The target is the AbiEi antitoxin C-terminal domain-containing protein from Bifidobacterium.

Target sequence: MTLTSGPLAPLLRDGDLPGPMNLNRLAGFGTLCKLDSANAYTLQDSTTLYGRASIVATVMPRNAVACGTTAAWVWLGGLFPATIDILSSSHFRALRHGRKVRVFNRKTLPDHVIQVGPVRTTTPVRTACDLALITTIETEDMMYEVICMLMQEYRFQPDDCLETLQQSRHIRNASQARALFHVIAGRGQ

Starting minibinder: MRNHIIIHVKYMRGKKEEPIRFLFDPEKITEESINEAKKYAKDFLFEEYGVTEKQILSMKVEKFER

Predicted structure:
């Protein structure tokens, strides 16, 4: 899989398609997921961890670390995230694939990050922490569900997240995140 | 989670020692898939960071099955 020149580029454009076929027609057949009017990825590529990592590596800025909802998508799949979330000290203002790039500049320890093929991403534990920190009243139910799926799929506990949060002091919304993990811990017992 | 391999690398970048971890998700953990993972890690470090094999201080393999 990863040892040859690899598959064709992770993203497809209309120009890559034969004859009168286009991205809209193929998406209608259920073989592609569109990122924007000009770009898509195959559903098959999105079914594996490595495939999703390759897709994310193409859509995010170089040398950034995927985090938040973007990292959650790498680990879990599902619907492609509404924003491109990254850890970086650089600022990015232009949209990418019709999506806002949300840039986080939080203290990140080596154990918080792992390379998955061509993309560097936060671990499942750190991803859950970051999701809890960005949760709003409007997104709480969805974030709770995503965090629980991360814990189940990658077999970690709320206490792992609480420990990770303590490694970084003075984080905005830390009380909110800790409260969420305490709720998850109480209901999982 | 399925079987996977983590390659733990310590390498020199200038005068600093840097750690990096690579996660691989092969269908089967074999001697061949481990060697391919190590080669990928070395090629990545060279192509992206200019790190040569002499700058790699250690490369530890951690396997997770079932």
């Amino acid at each position: 899989m990863t040892l040859t020149s690899g598959p064709l580029a992770p993203l497809l454009r209309d120009g890559d398609l034969p004859g009168p076929m286009n991205l809209n027609r193929l998406a209608g057949f259920g073989t592609l997921c569109k990122l924007d009017s000009a770009n898509a990825y195959t559903l098959q590529d999105s079914t594996t961890l490595y495939g999703r990592a390759s897709i994310v590596a193409t859509v995010m800025p170089r040398n950034a670390v995927a985090c938040g909802t973007t990292a959650a998508w790498v680990w879990l799949g599902g619907l492609f995230p509404a924003t491109i979330d990254i850890l970086s000290s650089s600022h990015f203002r232009a949209l990418r694939h019709g999506r806002k790039v949300r840039v986080f500049n939080r203290k990140t320890l080596p154990d918080h990050v792992i390379q998955v093929g061509p993309v560097r991403t936060t671990t499942p534990v750190r991803t859950a922490c970051d999701l809890a920190l960005i949760t709003t009243i409007e997104t709480e139910d969805m974030m709770y569900e995503v965090i629980c799926m991360l814990m189940q799929e990658y077999r970690f506990q709320p206490d792992d997240c609480l420990e990770t949060l303590q490694q970084s002091r003075h984080i905005r919304n830390a009380s909110q995140a800790r409260a969420l993990f305490h709720v998850i811990a109480g209901r999982g017992q | 989670m399925r079987n996977h391999i983590i390659i733990h690398v310590k390498y020199m970048r200038g005068k600093k020692e840097e750690p990096i971890r690579f996660l691989f998700d092969p269908e089967k953990i074999t001697e061949e898939s481990i060697n391919e993972a190590k080669k990928y890690a070395k090629d990545f470090l060279f192509e992206e960071y200019g790190v040569t094999e002499k700058q790699i201080l250690s490369m530890k393999v951690e396997k997770f099955e079932r």

All structures and binding outcomes here are computer predictions, not measurements.

## Mutant 1

Problem: What do the binder mutations H4F and A37S do to the starting design?

Solution: The mutant ranks higher and becomes the current lead. The starting design cannot be placed reliably on the target, but now F4, on the first strand, lies against target Y154. S37, in the helix, makes no lasting contact. Aromatic packing may explain the gain, although neither mutation is tested alone.

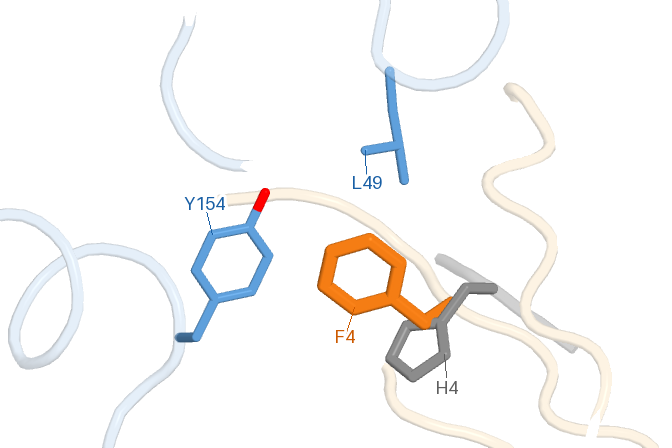
H4F with target L49 and Y154; the old side chain is gray, the new one orange and target residues blue. The close-ups each come from a single predicted structure, whose polar contacts are dashed; the description keeps to bonds found in a majority of the models.

## Mutant 2

Problem: How does the current lead respond to I6V, I20D and F44L?

Solution: It ranks far lower, and its placement becomes uncertain. Previously, binder I6 on the first strand rests on target I114, while target Q115 is met by the helix's F44 and grazed by the second strand's I20. Shrinking two hydrophobic side chains and charging a third may disrupt the interface or the fold.

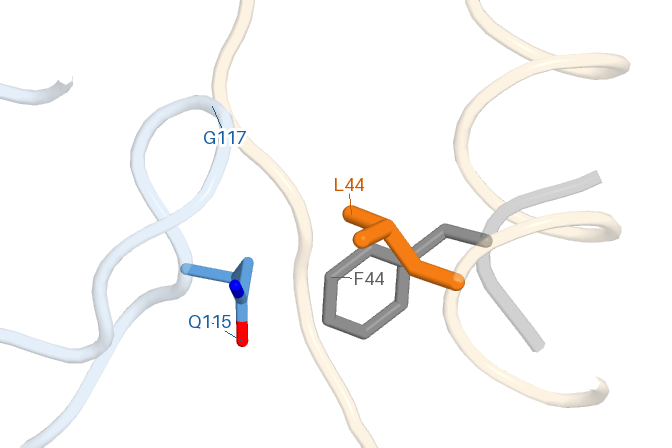
F44L with target Q115 and G117.

## Mutant 3

Problem: What follows from R21K, on the second strand?

Solution: This mutant ranks far higher and takes over as the current lead. Like arginine, lysine contacts target D111 and I114 and pairs backbones with Q115. It gives up a hydrogen bond to the target V113 backbone, keeps one to the D111 backbone and adds a salt bridge with D111. Elsewhere, binder M1 and R2 gain hydrogen bonds to target E153, and R2 another to Y154. Lysine seems to let the whole binder settle better.

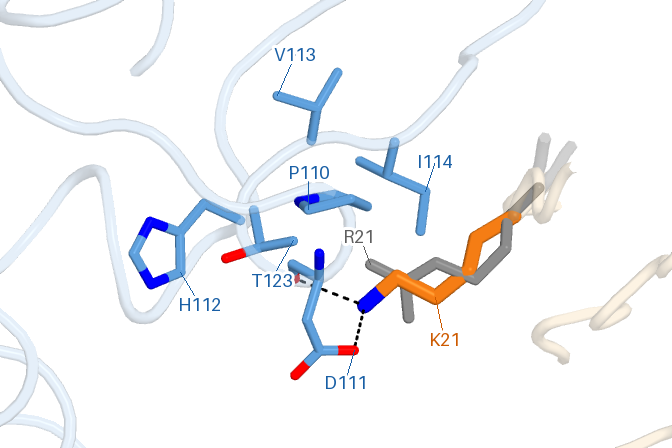
R21K with target P110, D111, H112, V113, I114 and T123.

## Mutant 4

Problem: Where does a mutant with K15D and F44S rank?

Solution: Far lower than the current lead. Loop position 15 has no stable target contact with either charge. In the helix, the small serine loses phenylalanine's packing against target Q115, which is the likelier cause.

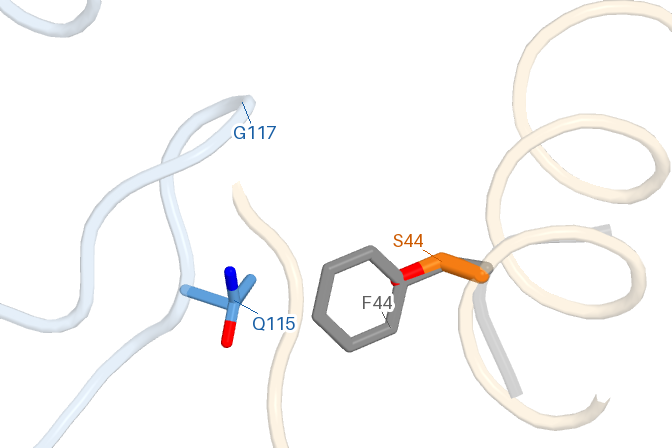
F44S with target Q115 and G117.

## Mutant 5

Problem: What happens when a binder loop takes P26V and E27F?

Solution: The design ranks far lower. Neither original residue holds on to the target, and of the replacements only V26 brushes it, at L3. Binder M1 and R2 lose their backbone hydrogen bonds to target E153, suggesting that the loop affects how the N-terminus sits.

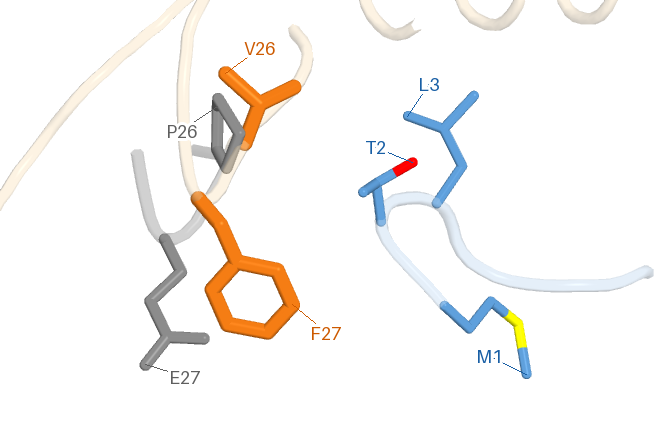
P26V and E27F with target M1, T2 and L3.

## Mutant 6

Problem: How do R2K and E65L, on the first and third strands, fare?

Solution: Together they rank far lower. K2 keeps the charge and still lies against target Y154, but lacks arginine's hydrogen bonds to E153 and Y154. Position 65 gains a backbone hydrogen bond to target R155, while binder N3 loses its bond to that residue. Positive charge alone may be insufficient at position 2.

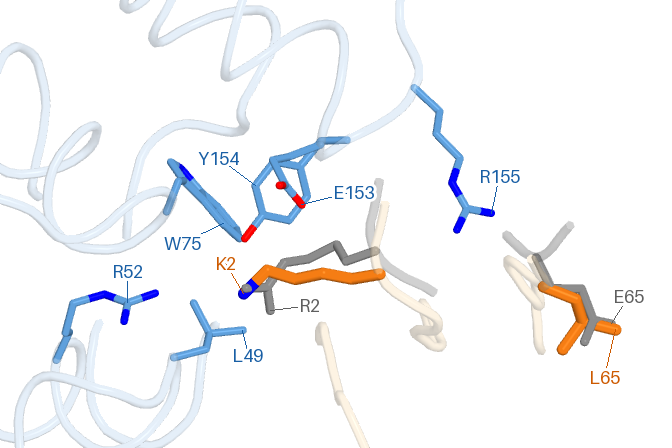
R2K and E65L with target residues including E153, Y154 and R155.

## Mutant 7

Problem: What is the effect of F4M with E27L?

Solution: The pair ranks far lower. M4 still meets target Y154, and position 27 remains out of steady contact. However, binder R2 loses hydrogen bonds to target E153 and Y154, as does binder N3 to target R155. A rigid ring may support these neighbors better than flexible methionine, though E27L could also contribute.

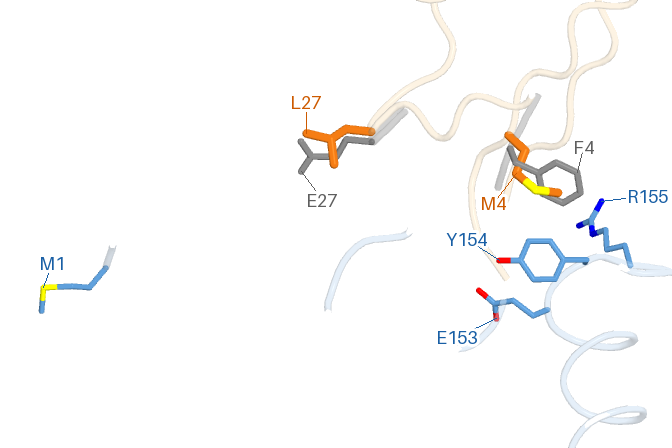
F4M and E27L with target M1, E153, Y154 and R155.

## Mutant 8

Problem: P26A removes a loop proline and E36P puts one in the helix. What results?

Solution: The mutant ranks far lower. Position 36 loses its light contact with target M1 and L3, and the binder's N-terminus loses backbone hydrogen bonds to target E153. A new salt bridge from binder E48 to target R62 does not compensate. Proline may distort the helix, and its removal may loosen the loop.

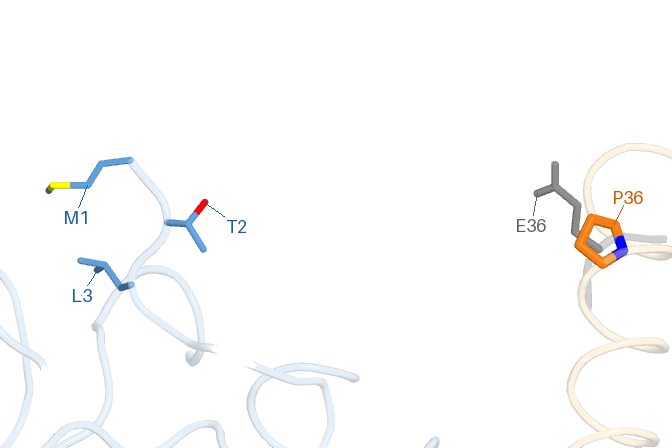
E36P with target M1, T2 and L3.

## Mutant 9

Problem: How does the binder do with M1Y and R2E at its N-terminus?

Solution: It ranks far lower. Hydrogen bonds from these positions to target E153, Y154 and R155 give way to glancing contacts. Glutamate is plausibly repelled by the acidic E153, though the tyrosine's share cannot be separated.

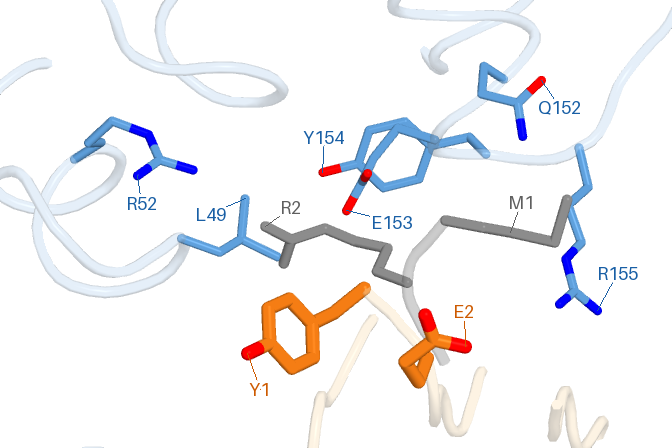
M1Y and R2E with target residues including R52, E153, Y154 and R155.

## Mutant 10

Problem: What comes of combining D25E, F64I and R66L?

Solution: The combination ranks higher and is now the current lead. On the third strand, I64 loses phenylalanine's contact with target R155, but L66 settles against Y154 and R155, where arginine only skimmed R155. In the loop, E25 touches target L49 more lightly than aspartate did. Binder L23 gains packing against target V116, and binder R2 is no longer near the like-charged target R52. Replacing a positive charge beside R155 with leucine may help, but no mutation is isolated.

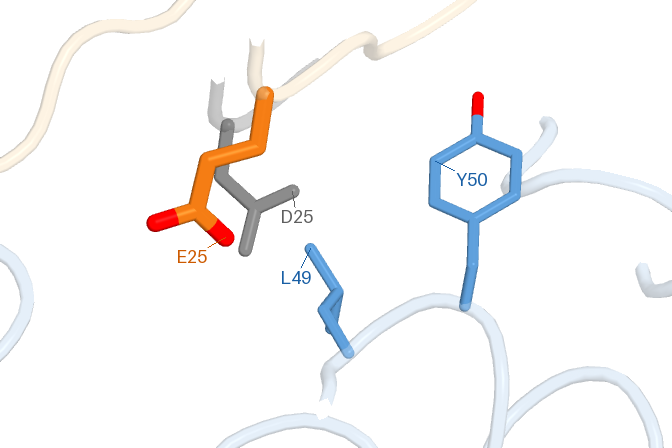
D25E with target L49 and Y50.

## Mutant 11

Problem: Where do P19K, K21A and L66R leave the design?

Solution: It ranks lower. On the second strand, K19 adds a salt bridge to target D111, while A21 loses lysine's hydrogen bond and packing there. R66 bonds to the target Y154 backbone but brings positive charge close to R155. That repulsion, or the shortened side chain at 21, may outweigh the gains.

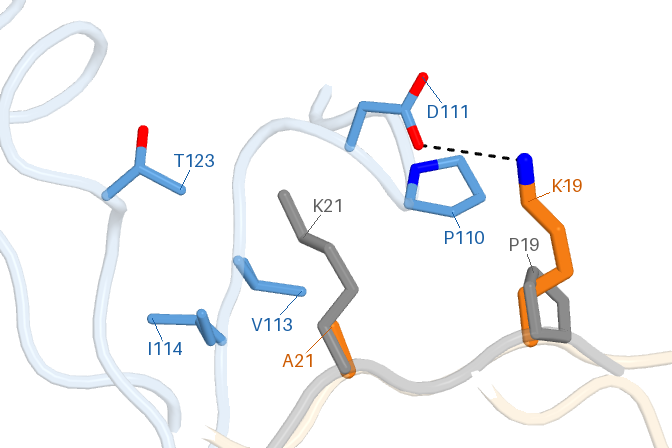
P19K and K21A with target P110, D111, V113, I114 and T123.

## Mutant 12

Problem: What does R2A do by itself?

Solution: This single mutation ranks far lower. In the current lead, R2 forms a salt bridge with target E153 and both hydrogen-bonds to and lies against Y154. Alanine keeps none of this, strong evidence that arginine's long, charged side chain anchors this end.

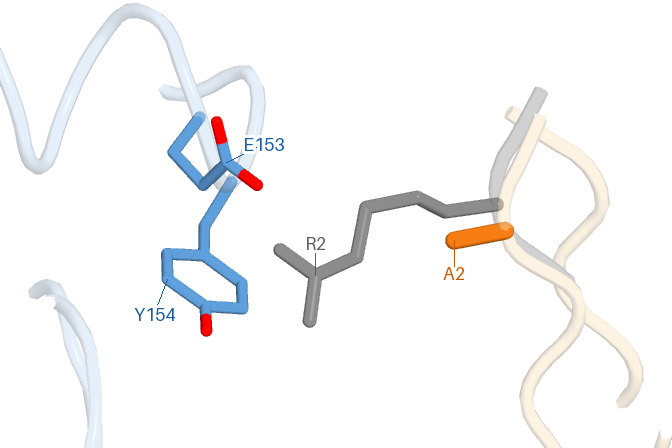
R2A with target E153 and Y154.

## Mutant 13

Problem: How does A41V, in the helix, compare with the current lead?

Solution: It ranks about level and is not kept. Neither residue has a persistent target contact, and the binder apparently accommodates the extra bulk.

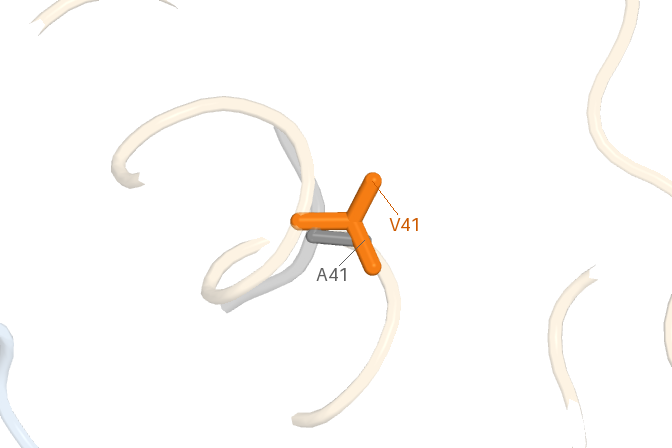
A41V, with no target residue near enough to draw.

## Mutant 14

Problem: What happens when Y40F removes a hydroxyl from the helix?

Solution: The rank is essentially unchanged, so the current lead stays. Y40 only grazes target G117 and P118, and F40 grazes G117. The hydroxyl appears to contribute little.

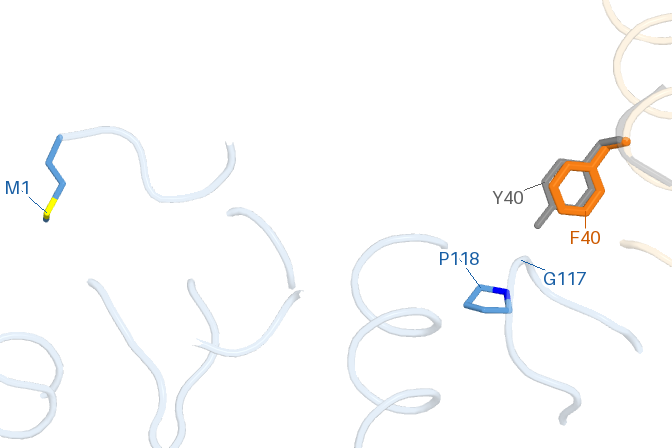
Y40F with target M1, G117 and P118.

## Mutant 15

Problem: How do L23K and F44W fare together?

Solution: They rank far lower, and the binder can no longer be placed reliably. In the current lead, L23 on the second strand nestles against target W75, I114 and V116, while F44 covers target Q115. A charge probably suits that hydrophobic patch poorly, and tryptophan may be too bulky at 44.

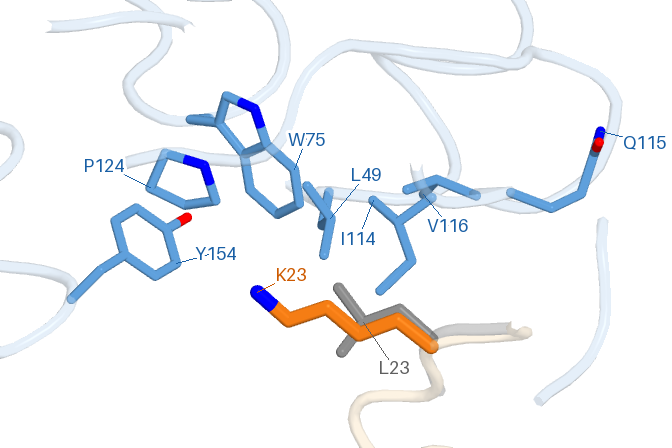
L23K, laid onto the earlier design's pose, with target residues including W75, I114, Q115 and V116.

## Mutant 16

Problem: What is the result of K21L, L23S and F44S?

Solution: The mutant ranks far lower. Backbone pairing with target Q115 survives, but L21 loses target D111, S23 loses target W75 and V116, and S44 hardly reaches Q115. New hydrogen bonds from S23 to target Y50 and Q115 seem a poor substitute for the lost packing.

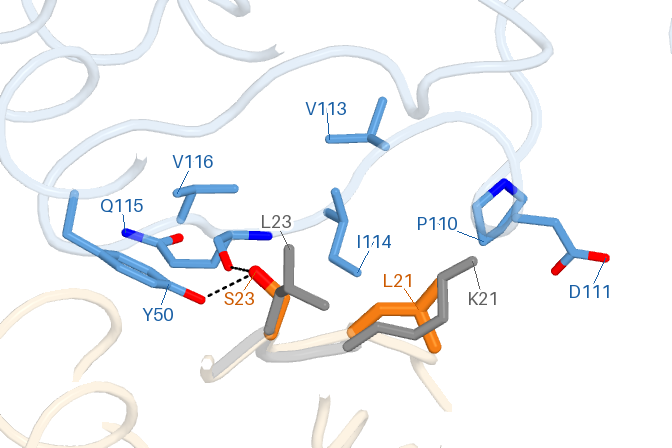
K21L and L23S with target residues including Y50, D111, I114, Q115 and V116.

## What the target wants

The best design overall is mutant 10, which carries H4F, R21K, D25E, A37S, F64I and R66L and ranks far higher than the start.

Final sequence: MRNFIIIHVKYMRGKKEEPIKFLFEPEKITEESINESKKYAKDFLFEEYGVTEKQILSMKVEKIEL

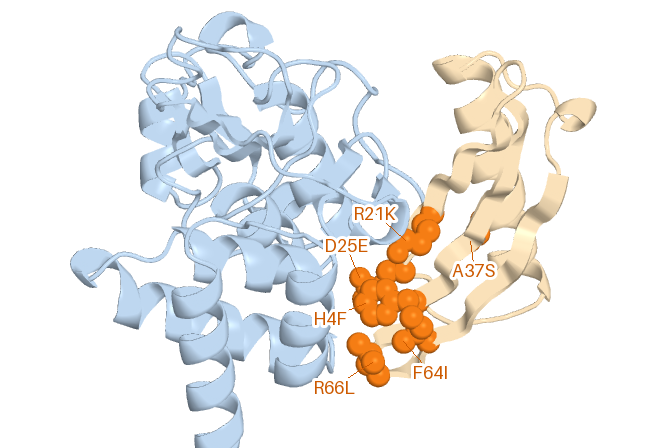
The final complex, with the target pale blue, the binder pale orange and side chains that differ from the start as orange spheres.

The predictions favor a binder that holds two patches. At the first, binder positions 21 and 23 pair backbones with target Q115. Lysine is preferred at 21, reaching target D111, and leucine suits 23, against target W75, I114 and V116. Around them, binder I6 meets target I114, binder P19 meets target P110, and the binder's F22 and F44 rings cover target Q115.

At the second patch, target E153, Y154 and R155, the predictions favor arginine at binder position 2, with phenylalanine at 4 and leucine at 66. Among the interface positions, only 2 and 21 are tested by single mutations, so the other preferences are less certain.

The predictions argue against replacing R2 or F44, putting a polar or charged residue at 23, or placing positive charge beside target R155. Changes to binder P26 and E27, or a proline in the helix, also call for caution, since mutants carrying them lose hydrogen bonds elsewhere in the interface.